Target, the carbohydrate binding domain-containing protein from Terrimicrobium sacchariphilum: MSDGEETPTGWVCSSFRDSSPLVLTRDTEVFATGPASLRVHAESAEAQGNVSQTFVAPGGTFTVAGSIKADKSLRATVQLQEKNDAGERIASHEIAAGKEDWKTFEKTITLQDQTARCVLILNVKGQGNAWLDEIVVK

Starting nanobody binder, numbered sequentially along the chain: EVQLQASGGGLVQPGGSLRLSCAASGISLSLYKMSWYRQAPGKQREVVATIDQFDFPAYQDSVEGRFTISRDMAKNTVYLQMNSLKPEDTAVYFCNARHVEGPSVQYWGQGTQVTVSS

Predicted structure:
Amino acid sequence: MSDGEETPTGWVCSSFRDSSPLVLTRDTEVFATGPASLRVHAESAEAQGNVSQTFVAPGGTFTVAGSIKADKSLRATVQLQEKNDAGERIASHEIAAGKEDWKTFEKTITLQDQTARCVLILNVKGQGNAWLDEIVVK
Amino acid sequence: EVQLQASGGGLVQPGGSLRLSCAASGISLSLYKMSWYRQAPGKQREVVATIDQFDFPAYQDSVEGRFTISRDMAKNTVYLQMNSLKPEDTAVYFCNARHVEGPSVQYWGQGTQVTVSS
């Protein structure tokens, strides 16, 4: 588990079990376009959880794009959730699933009027690594 | 004041069902990861199920497929539906709330006894 200056900023990491934690790292060796990617590492096969980043809703319609890669042993999916002012989930959008090879994704989302914040979520279950690179909201 | 009020335990035969409830006050469930833990006599407390602020549930392998965690935001309450109960599910069950951001603050409810015996 590597913390400190190489820990990606703005991402929150949450694990199902403290004894089977997820580790978030800036990876300078495995990336789609570089110079680095976001890596989530699950050391044990019982690991489960997510990493997420919250941002203020841009309003109207926008596109989320990026690249994902995951070891076969670690199921990884990307979801975007809309939250209202009270922090309640009001919509969910499936964005992508990880494969052993890098896979690009691009999805256009039209937000509901009451949406105050969006959360981009990488869910993982299993053992190994998953990576996100080149995340763009446009 | 934060309080977690757990209820719904009882005595049930193997194969039976129970529904536990955890009513929260003093917190908004939207900001917390909610969990059920259990502790059998002579054993360490273990996490059974969680539901996070994104409504993603997670389960201990031994209960997956039998237990369902859910929450009702209007009632600020978390539930654990326990089906196909087995004697090894006998334990005191505890509700737990852990803040998802900022300081790692958590709260525990009082336990509710679940007994599965023939």
């Amino acid at each position: 588990m590597s913390d400190g200056e190489e820990t990606p900023t703005g991402w929150v990491c949450s694990s199902f079990r403290d004894s089977s934690p997820l580790v978030l790292t800036r990876d300078t060796e495995v990336f789609a376009t570089g110079p680095a990617s976001l890596r989530v590492h699950a050391e044990s096969a019982e690991a489960q959880g997510n990493v997420s980043q919250t941002f203020v809703a841009p309003g109207g319609t926008f596109t989320v794009a990026g690249s994902i890669k995951a070891d076969k042993s670690l199921r990884a999916t990307v979801q975007l959730q809309e939250k209202n002012d009270a922090g309640e989930r009001i919509a969910s959008h499936e964005i992508a699933a990880g494969k052993e090879d890098w896979k690009t994704f691009e999805k256009t989302i039209t937000l509901q009027d009451q949406t105050a914040r969006c959360v981009l979520i990488l869910n993982v279950k299993g053992q190994g690594n998953a990576w996100l690179d080149e995340i763009v909201v446009k | 004041e934060v309080q977690l009020q757990a209820s719904g335990g009882g005595l049930v035969q193997p194969g039976g069902s129970l529904r536990l409830s955890c009513a929260a006050s003093g917190i908004s469930l939207s900001l917390y990861k909610m969990s059920w833990y259990r502790q059998a006599p002579g054993k360490q407390r273990e996490v059974v199920a969680t539901i996070d602020q994104f409504d993603f549930p997670a389960y201990q392998d031994s209960v997956e497929g039998r237990f369902t965690i859910s929450r009702d935001m209007a009632k600020n309450t978390v539930y654990l539906q326990m089906n196909s109960l087995k004697p090894e599910d006998t334990a005191v069950y505890f509700c737990n709330a852990r803040h998802v951001e900022g300081p790692s603050v958590q709260y525990w409810g009082q336990g509710t006894q679940v007994t599965v015996s023939s």

The structures and binding effects described here, however plausible, are computed rather than measured.

## Candidate 1: Asp52→His

Scoring Asp52→His suggests much poorer binding to the target. In the starting binder, Asp52 of CDR2 hydrogen-bonds to target Asn50. With histidine there, no reliable bound arrangement emerges, so the new contacts are unknown. A bulky ring may be a poor substitute for a short carboxylate at this site. The starting design remains the parent sequence.

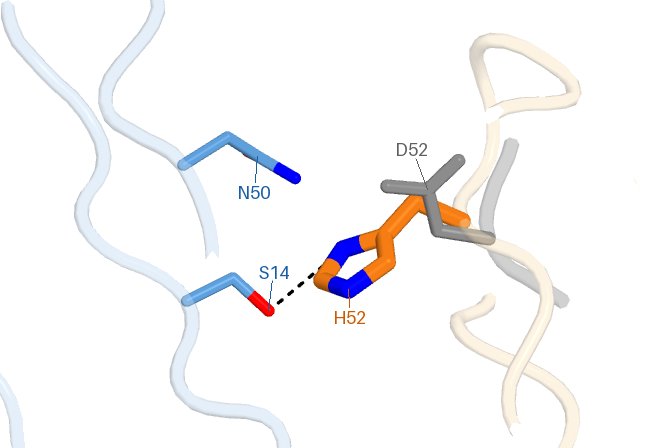
Binder mutation Asp52→His, with the old side chain in gray, the new one in orange and target Ser14 and Asn50 in blue. Only one of the repeated predictions is pictured each time, with dashes for its possible hydrogen bonds; the text goes by what most predictions agree on, which may be fewer bonds.

## Candidate 2: Asp52→Glu

Asp52→Glu is worth a look, because it is predicted to impair binding while keeping the negative charge. The binder again cannot be placed with confidence, leaving the fate of the bond to target Asn50 unknown. Glutamate is only a methylene longer than aspartate, so together with the histidine result this suggests that reach and shape matter here. The mutation is dropped.

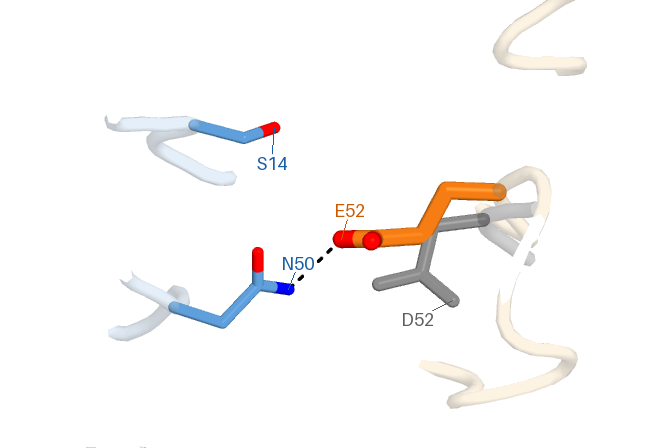
Binder mutation Asp52→Glu, shown with target Ser14 and Asn50.

## Candidate 3: Pro57→Val/Val100→Ala

Pro57→Val/Val100→Ala — predicted call: better. In CDR2, Pro57 only grazes target Gln48, whereas Val57 forms a backbone hydrogen bond to it. In CDR3, Val100 brushes target Val12, whereas Ala100 hydrogen-bonds through its backbone to target Ser14. Elsewhere, binder Asp52 gains packing against target Phe16, binder Val47 loses it, and binder Ala58 stops resting on target Gln48.

Replacing proline frees a backbone NH, and a smaller side chain may let CDR3 approach more closely, but the two contributions cannot be separated. Both mutations enter the parent sequence.

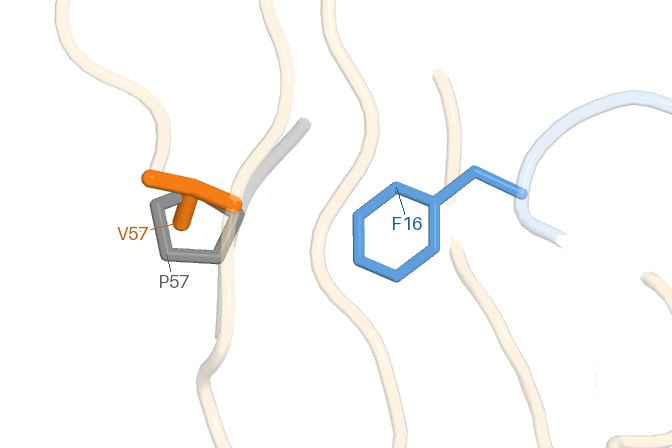
Binder mutation Pro57→Val, shown with target Phe16.

## Candidate 4: Lys33→Ile/Phe54→Ile

Scoring Lys33→Ile/Phe54→Ile suggests far poorer binding than the parent sequence. Lys33, in CDR1, hydrogen-bonds to target Ser14 and the backbone of target Ser15. Phe54, in CDR2, lies across a strand surface formed by target Asn50, Ser52, Gln81, Lys83, Val119 and Ile121, with a backbone hydrogen bond to Gln81.

The mutant yields no trustworthy pose. Isoleucine plausibly cannot cover that surface as a flat ring does, though this pair alone does not show which mutation is responsible. The pair is set aside.

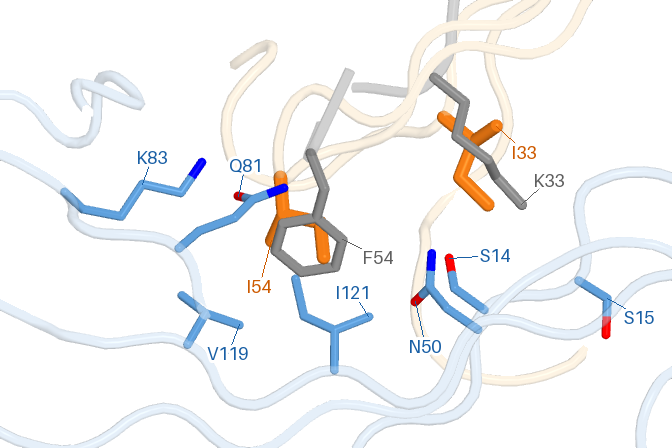
Binder mutations Lys33→Ile/Phe54→Ile, shown with target Ser14, Ser15, Asn50, Gln81, Lys83, Val119 and Ile121.

## Candidate 5: Gln53→Glu/Ala58→Ser

Gln53→Glu/Ala58→Ser deserves a look, because this CDR2 pair weakens modelled binding. Binder residue 53 keeps its backbone hydrogen bond to target Lys83. Ser58 rests against target Phe16 as alanine does, and adds a hydrogen bond to target Gln48. These contacts do not explain the decline, although the cost of stripping water from more polar side chains may contribute. Neither mutation is kept.

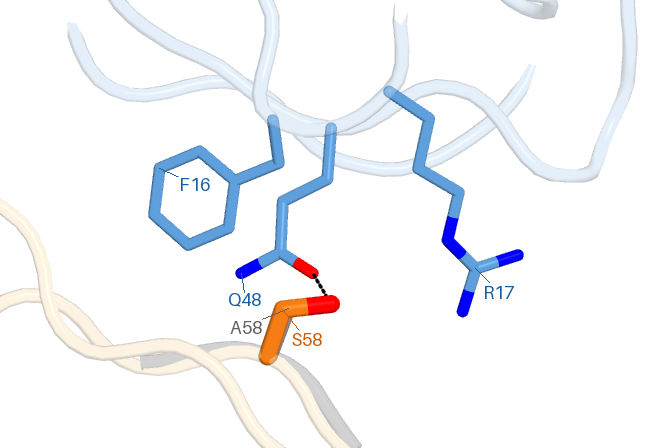
Binder mutation Ala58→Ser, shown with target Phe16, Arg17 and Gln48.

## Candidate 6: Pro103→Lys

Pro103→Lys — predicted call: no real difference. Neither proline nor lysine at this CDR3 position makes lasting contact with the target, so the added charge probably just faces solvent. The parent sequence keeps Pro103.

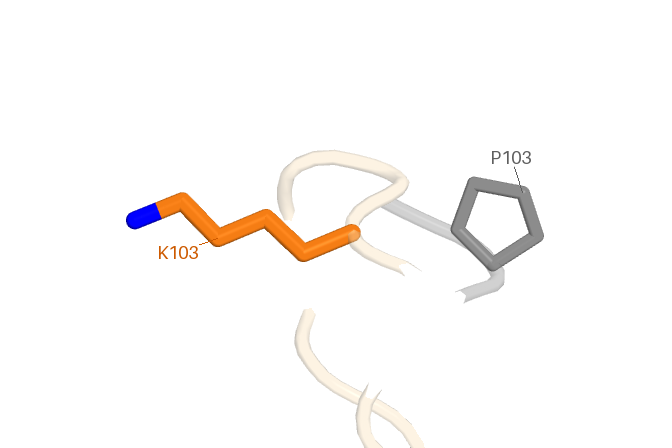
Binder mutation Pro103→Lys, with the old binder laid onto the new pose and no target residue near enough to draw.

## Candidate 7: Phe56→Ser

Scoring Phe56→Ser suggests poorer binding to the target. The ring of Phe56, in CDR2, sits against target Phe16, Ile121 and Asn123. Serine offers a hydrogen bond to Asn123 instead, and binder Thr50 also loses its packing with target Phe16. A small polar contact apparently does not repay the loss of a broad nonpolar one. Phe56 stays.

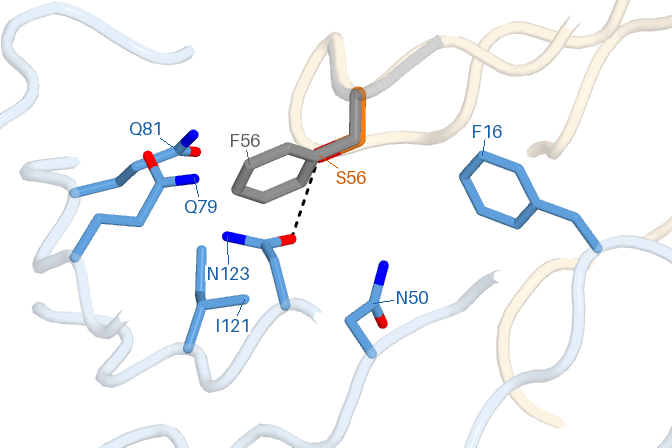
Binder mutation Phe56→Ser, shown with target Phe16, Asn50, Gln79, Gln81, Ile121 and Asn123.

## Candidate 8: Val57→Ile/Ala58→Ser

Val57→Ile/Ala58→Ser is worth noting, because it is expected to impair binding. The backbone hydrogen bond from binder residue 57 to target Gln48 fades to a glancing contact. Ser58 again meets target Phe16 and bonds to Gln48, while binder Ser30 gains a hydrogen bond to the backbone of target Ala86. Ser58 is shared with candidate 5, which casts suspicion on it without isolating it. The parent sequence is unchanged.

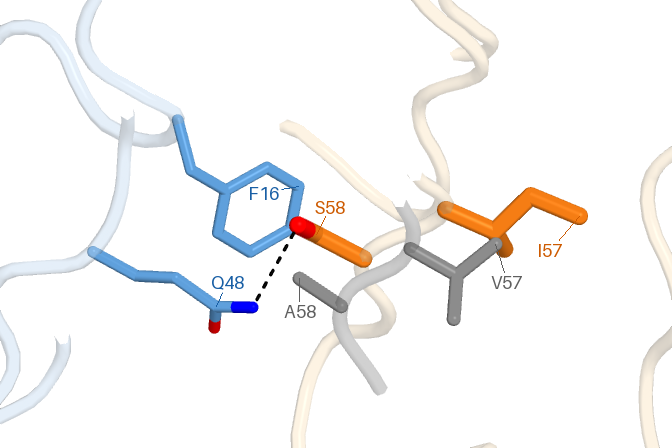
Binder mutations Val57→Ile/Ala58→Ser, shown with target Phe16 and Gln48.

## Candidate 9: Ala58→Val

Ala58→Val — predicted call: worse. Valine keeps alanine's contact with target Phe16 and also reaches target Gln48, but the backbone hydrogen bond between binder Val57 and Gln48 disappears. The branched side chain may hold this stretch of CDR2 slightly away from the target. Ala58 is retained.

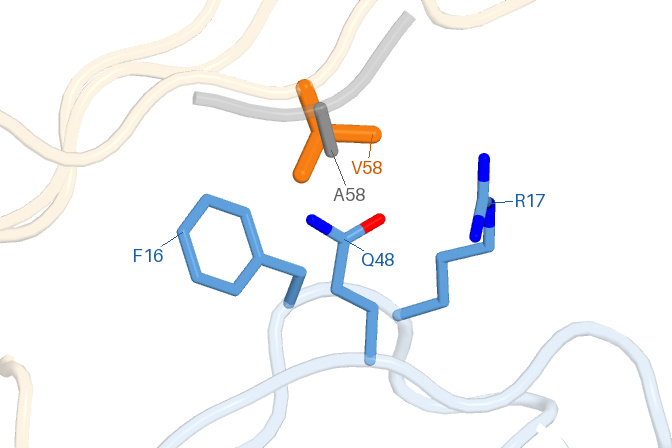
Binder mutation Ala58→Val, shown with target Phe16, Arg17 and Gln48.

## Candidate 10: Thr50→Phe

Scoring Thr50→Phe suggests a large loss of binding. Either side chain at this CDR2 position contacts target Phe16, but with phenylalanine the binder sits differently. Binder Val47, Phe56 and Ala58 gain packing with target Phe16, Gly49 and Gln48, respectively. Meanwhile, binder Lys33 loses its hydrogen bonds to target Ser14 and Ser15, and binder Asp52 comes off Phe16. The ring seems too large for the space threonine fills, and it is not carried forward.

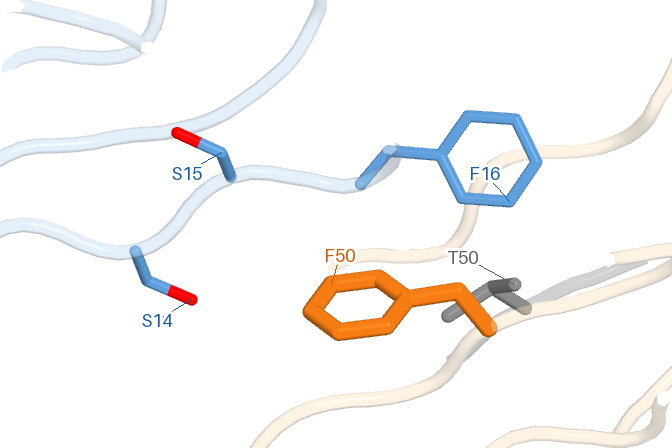
Binder mutation Thr50→Phe, shown with target Ser14, Ser15 and Phe16.

## Candidate 11: Phe54→Thr/Pro103→His

Phe54→Thr/Pro103→His merits a look, because it sharply impairs predicted binding. Thr54 preserves the backbone hydrogen bond to target Gln81, but the ring's wide footprint shrinks to target Ile121. Binder Phe56 trades target Ile121 for Gln48, binder Asp52 replaces Lys33 in bonding to target Ser14, and binder Val47 replaces Asp52 against target Phe16.

His103, like proline, has no stable target contact. Since lysine there is neutral, the missing Phe54 ring is the likelier cause. Both mutations are dropped.

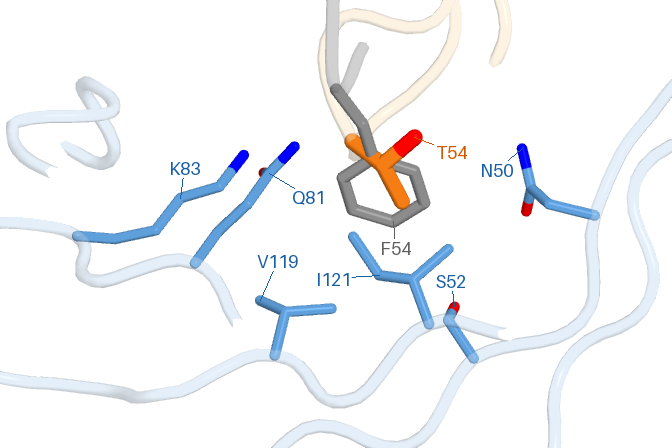
Binder mutation Phe54→Thr, shown with target Asn50, Ser52, Gln81, Lys83, Val119 and Ile121.

## Candidate 12: Val57→Ile/Arg98→Lys

Val57→Ile/Arg98→Lys — predicted call: about the same. This time Ile57 holds the backbone hydrogen bond to target Gln48. In CDR3, Arg98 forms a salt bridge with target Asp18, which Lys98 scarcely reaches. Binder Thr50 and Met73 lose packing with target Phe16 and Glu88, respectively, while binder Lys33 settles against Phe16 and binder Tyr59 gains a backbone hydrogen bond to target Arg17. The gains may offset the losses. The parent sequence stands.

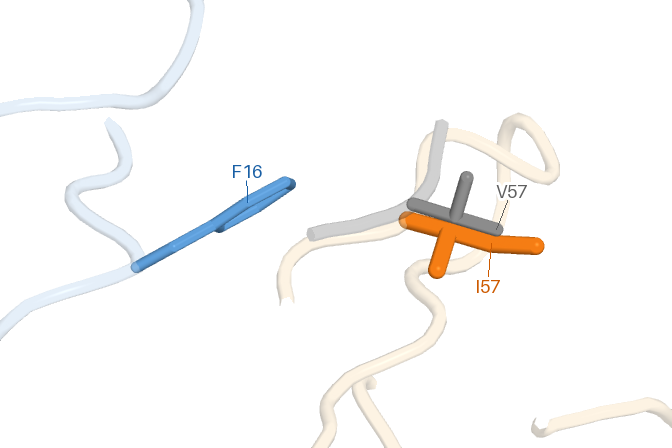
Binder mutation Val57→Ile, shown with target Phe16.

## Candidate 13: Val57→Thr/Ala100→Gly

Scoring Val57→Thr/Ala100→Gly suggests essentially unchanged binding. Thr57 maintains the hydrogen bond to target Gln48, as fits a contact made by the backbone. Gly100 gives up alanine's backbone bond to target Ser14 and only skims that residue and target Val12. Binder Tyr59 again gains a backbone bond to target Arg17, perhaps compensating. Neither mutation is adopted.

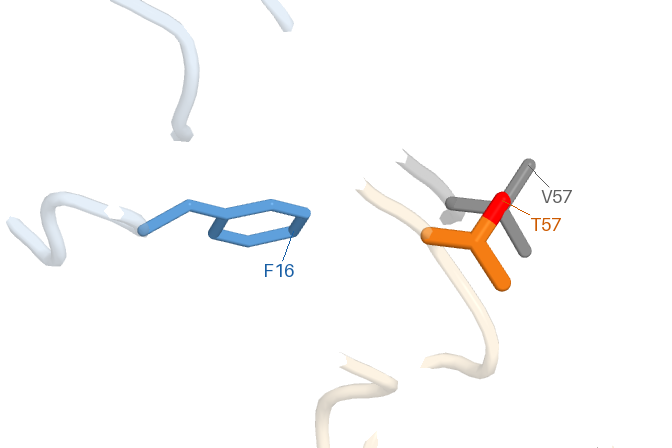
Binder mutation Val57→Thr, shown with target Phe16.

## Candidate 14: Thr50→Tyr/Ala58→Tyr

Thr50→Tyr/Ala58→Tyr is worth a look, because it greatly weakens computed binding. Both tyrosines still meet target Phe16. Tyr50 adds a hydrogen bond to target Ser14, and Tyr58 lies against target Gln48 and Gly49 while bonding to target Asn50, Asn123 and the Gly49 backbone. Binder Ser30 and Val47 also gain contacts with target Ala86 and Phe16, respectively.

However, binder Lys33 loses its bond to target Ser15, binder Val57 its bond to target Gln48, and binder Asp52 its packing with target Phe16. As in candidates 9 and 10, extra bulk seems to disturb the existing fit even as it adds contacts. The pair is discarded.

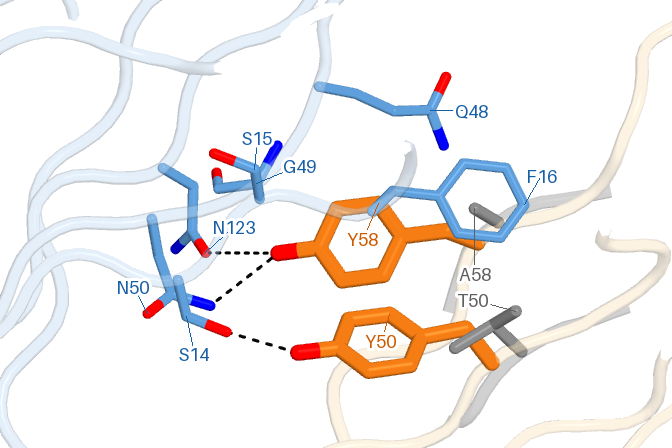
Binder mutations Thr50→Tyr/Ala58→Tyr, shown with target Ser14, Ser15, Phe16, Gln48, Gly49, Asn50 and Asn123.

## Candidate 15: Lys33→Ile

Lys33→Ile — predicted call: better. Lysine's hydrogen bonds to target Ser14 and Ser15 give way to faint contact with those residues and target Phe16. Binder framework residue Arg71 also comes near the like-charged target Lys83. The contacts do not account for the gain, though isoleucine may avoid the cost of partly burying a charge. The result points to Phe54→Ile as the damaging mutation in candidate 4. Ile33 joins the parent sequence.

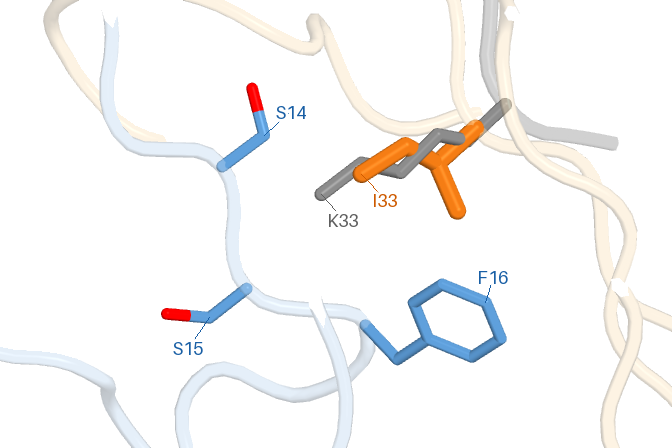
Binder mutation Lys33→Ile, shown with target Ser14, Ser15 and Phe16.

## Final design and target preferences

Candidate 15 is the best design, carrying Lys33→Ile/Pro57→Val/Val100→Ala. It is predicted to bind far better than the start, with a confidently modelled interface.

Final sequence: EVQLQASGGGLVQPGGSLRLSCAASGISLSLYIMSWYRQAPGKQREVVATIDQFDFVAYQDSVEGRFTISRDMAKNTVYLQMNSLKPEDTAVYFCNARHAEGPSVQYWGQGTQVTVSS

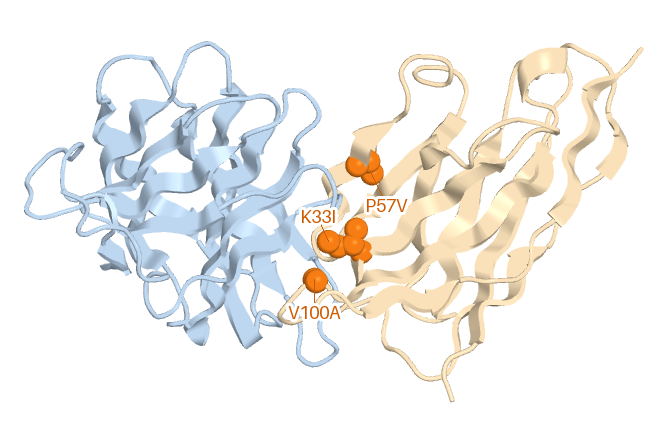
The whole final complex, with the target in pale blue, the binder in pale orange and side chains that differ from the start as orange spheres.

The predictions favor an interface carried by CDR2. They prefer aromatic rings at binder positions 54 and 56, with Phe54 covering the strands around target Val119 and Ile121, and Phe56 meeting target Phe16, Gln79, Ile121 and Asn123. They also favor a short Asp52 bonded to target Asn50, compact Thr50 and Ala58 against target Phe16, and a non-proline residue such as valine at 57, whose backbone can bond to target Gln48. Binder Asp55 forms a salt bridge with target Arg89, though no mutation tests it.

Outside CDR2, the predictions prefer isoleucine to lysine at binder position 33. Binder Ala100 and Arg98 engage target Ser14 and Asp18, respectively, but conservative replacements are tolerated in the pairs tried, and position 103 appears to matter little. The changes to avoid in the binder are removing either CDR2 phenylalanine ring, enlarging residues 50, 52 or 58, and probably placing serine at 58, even when the new side chain offers an extra hydrogen bond.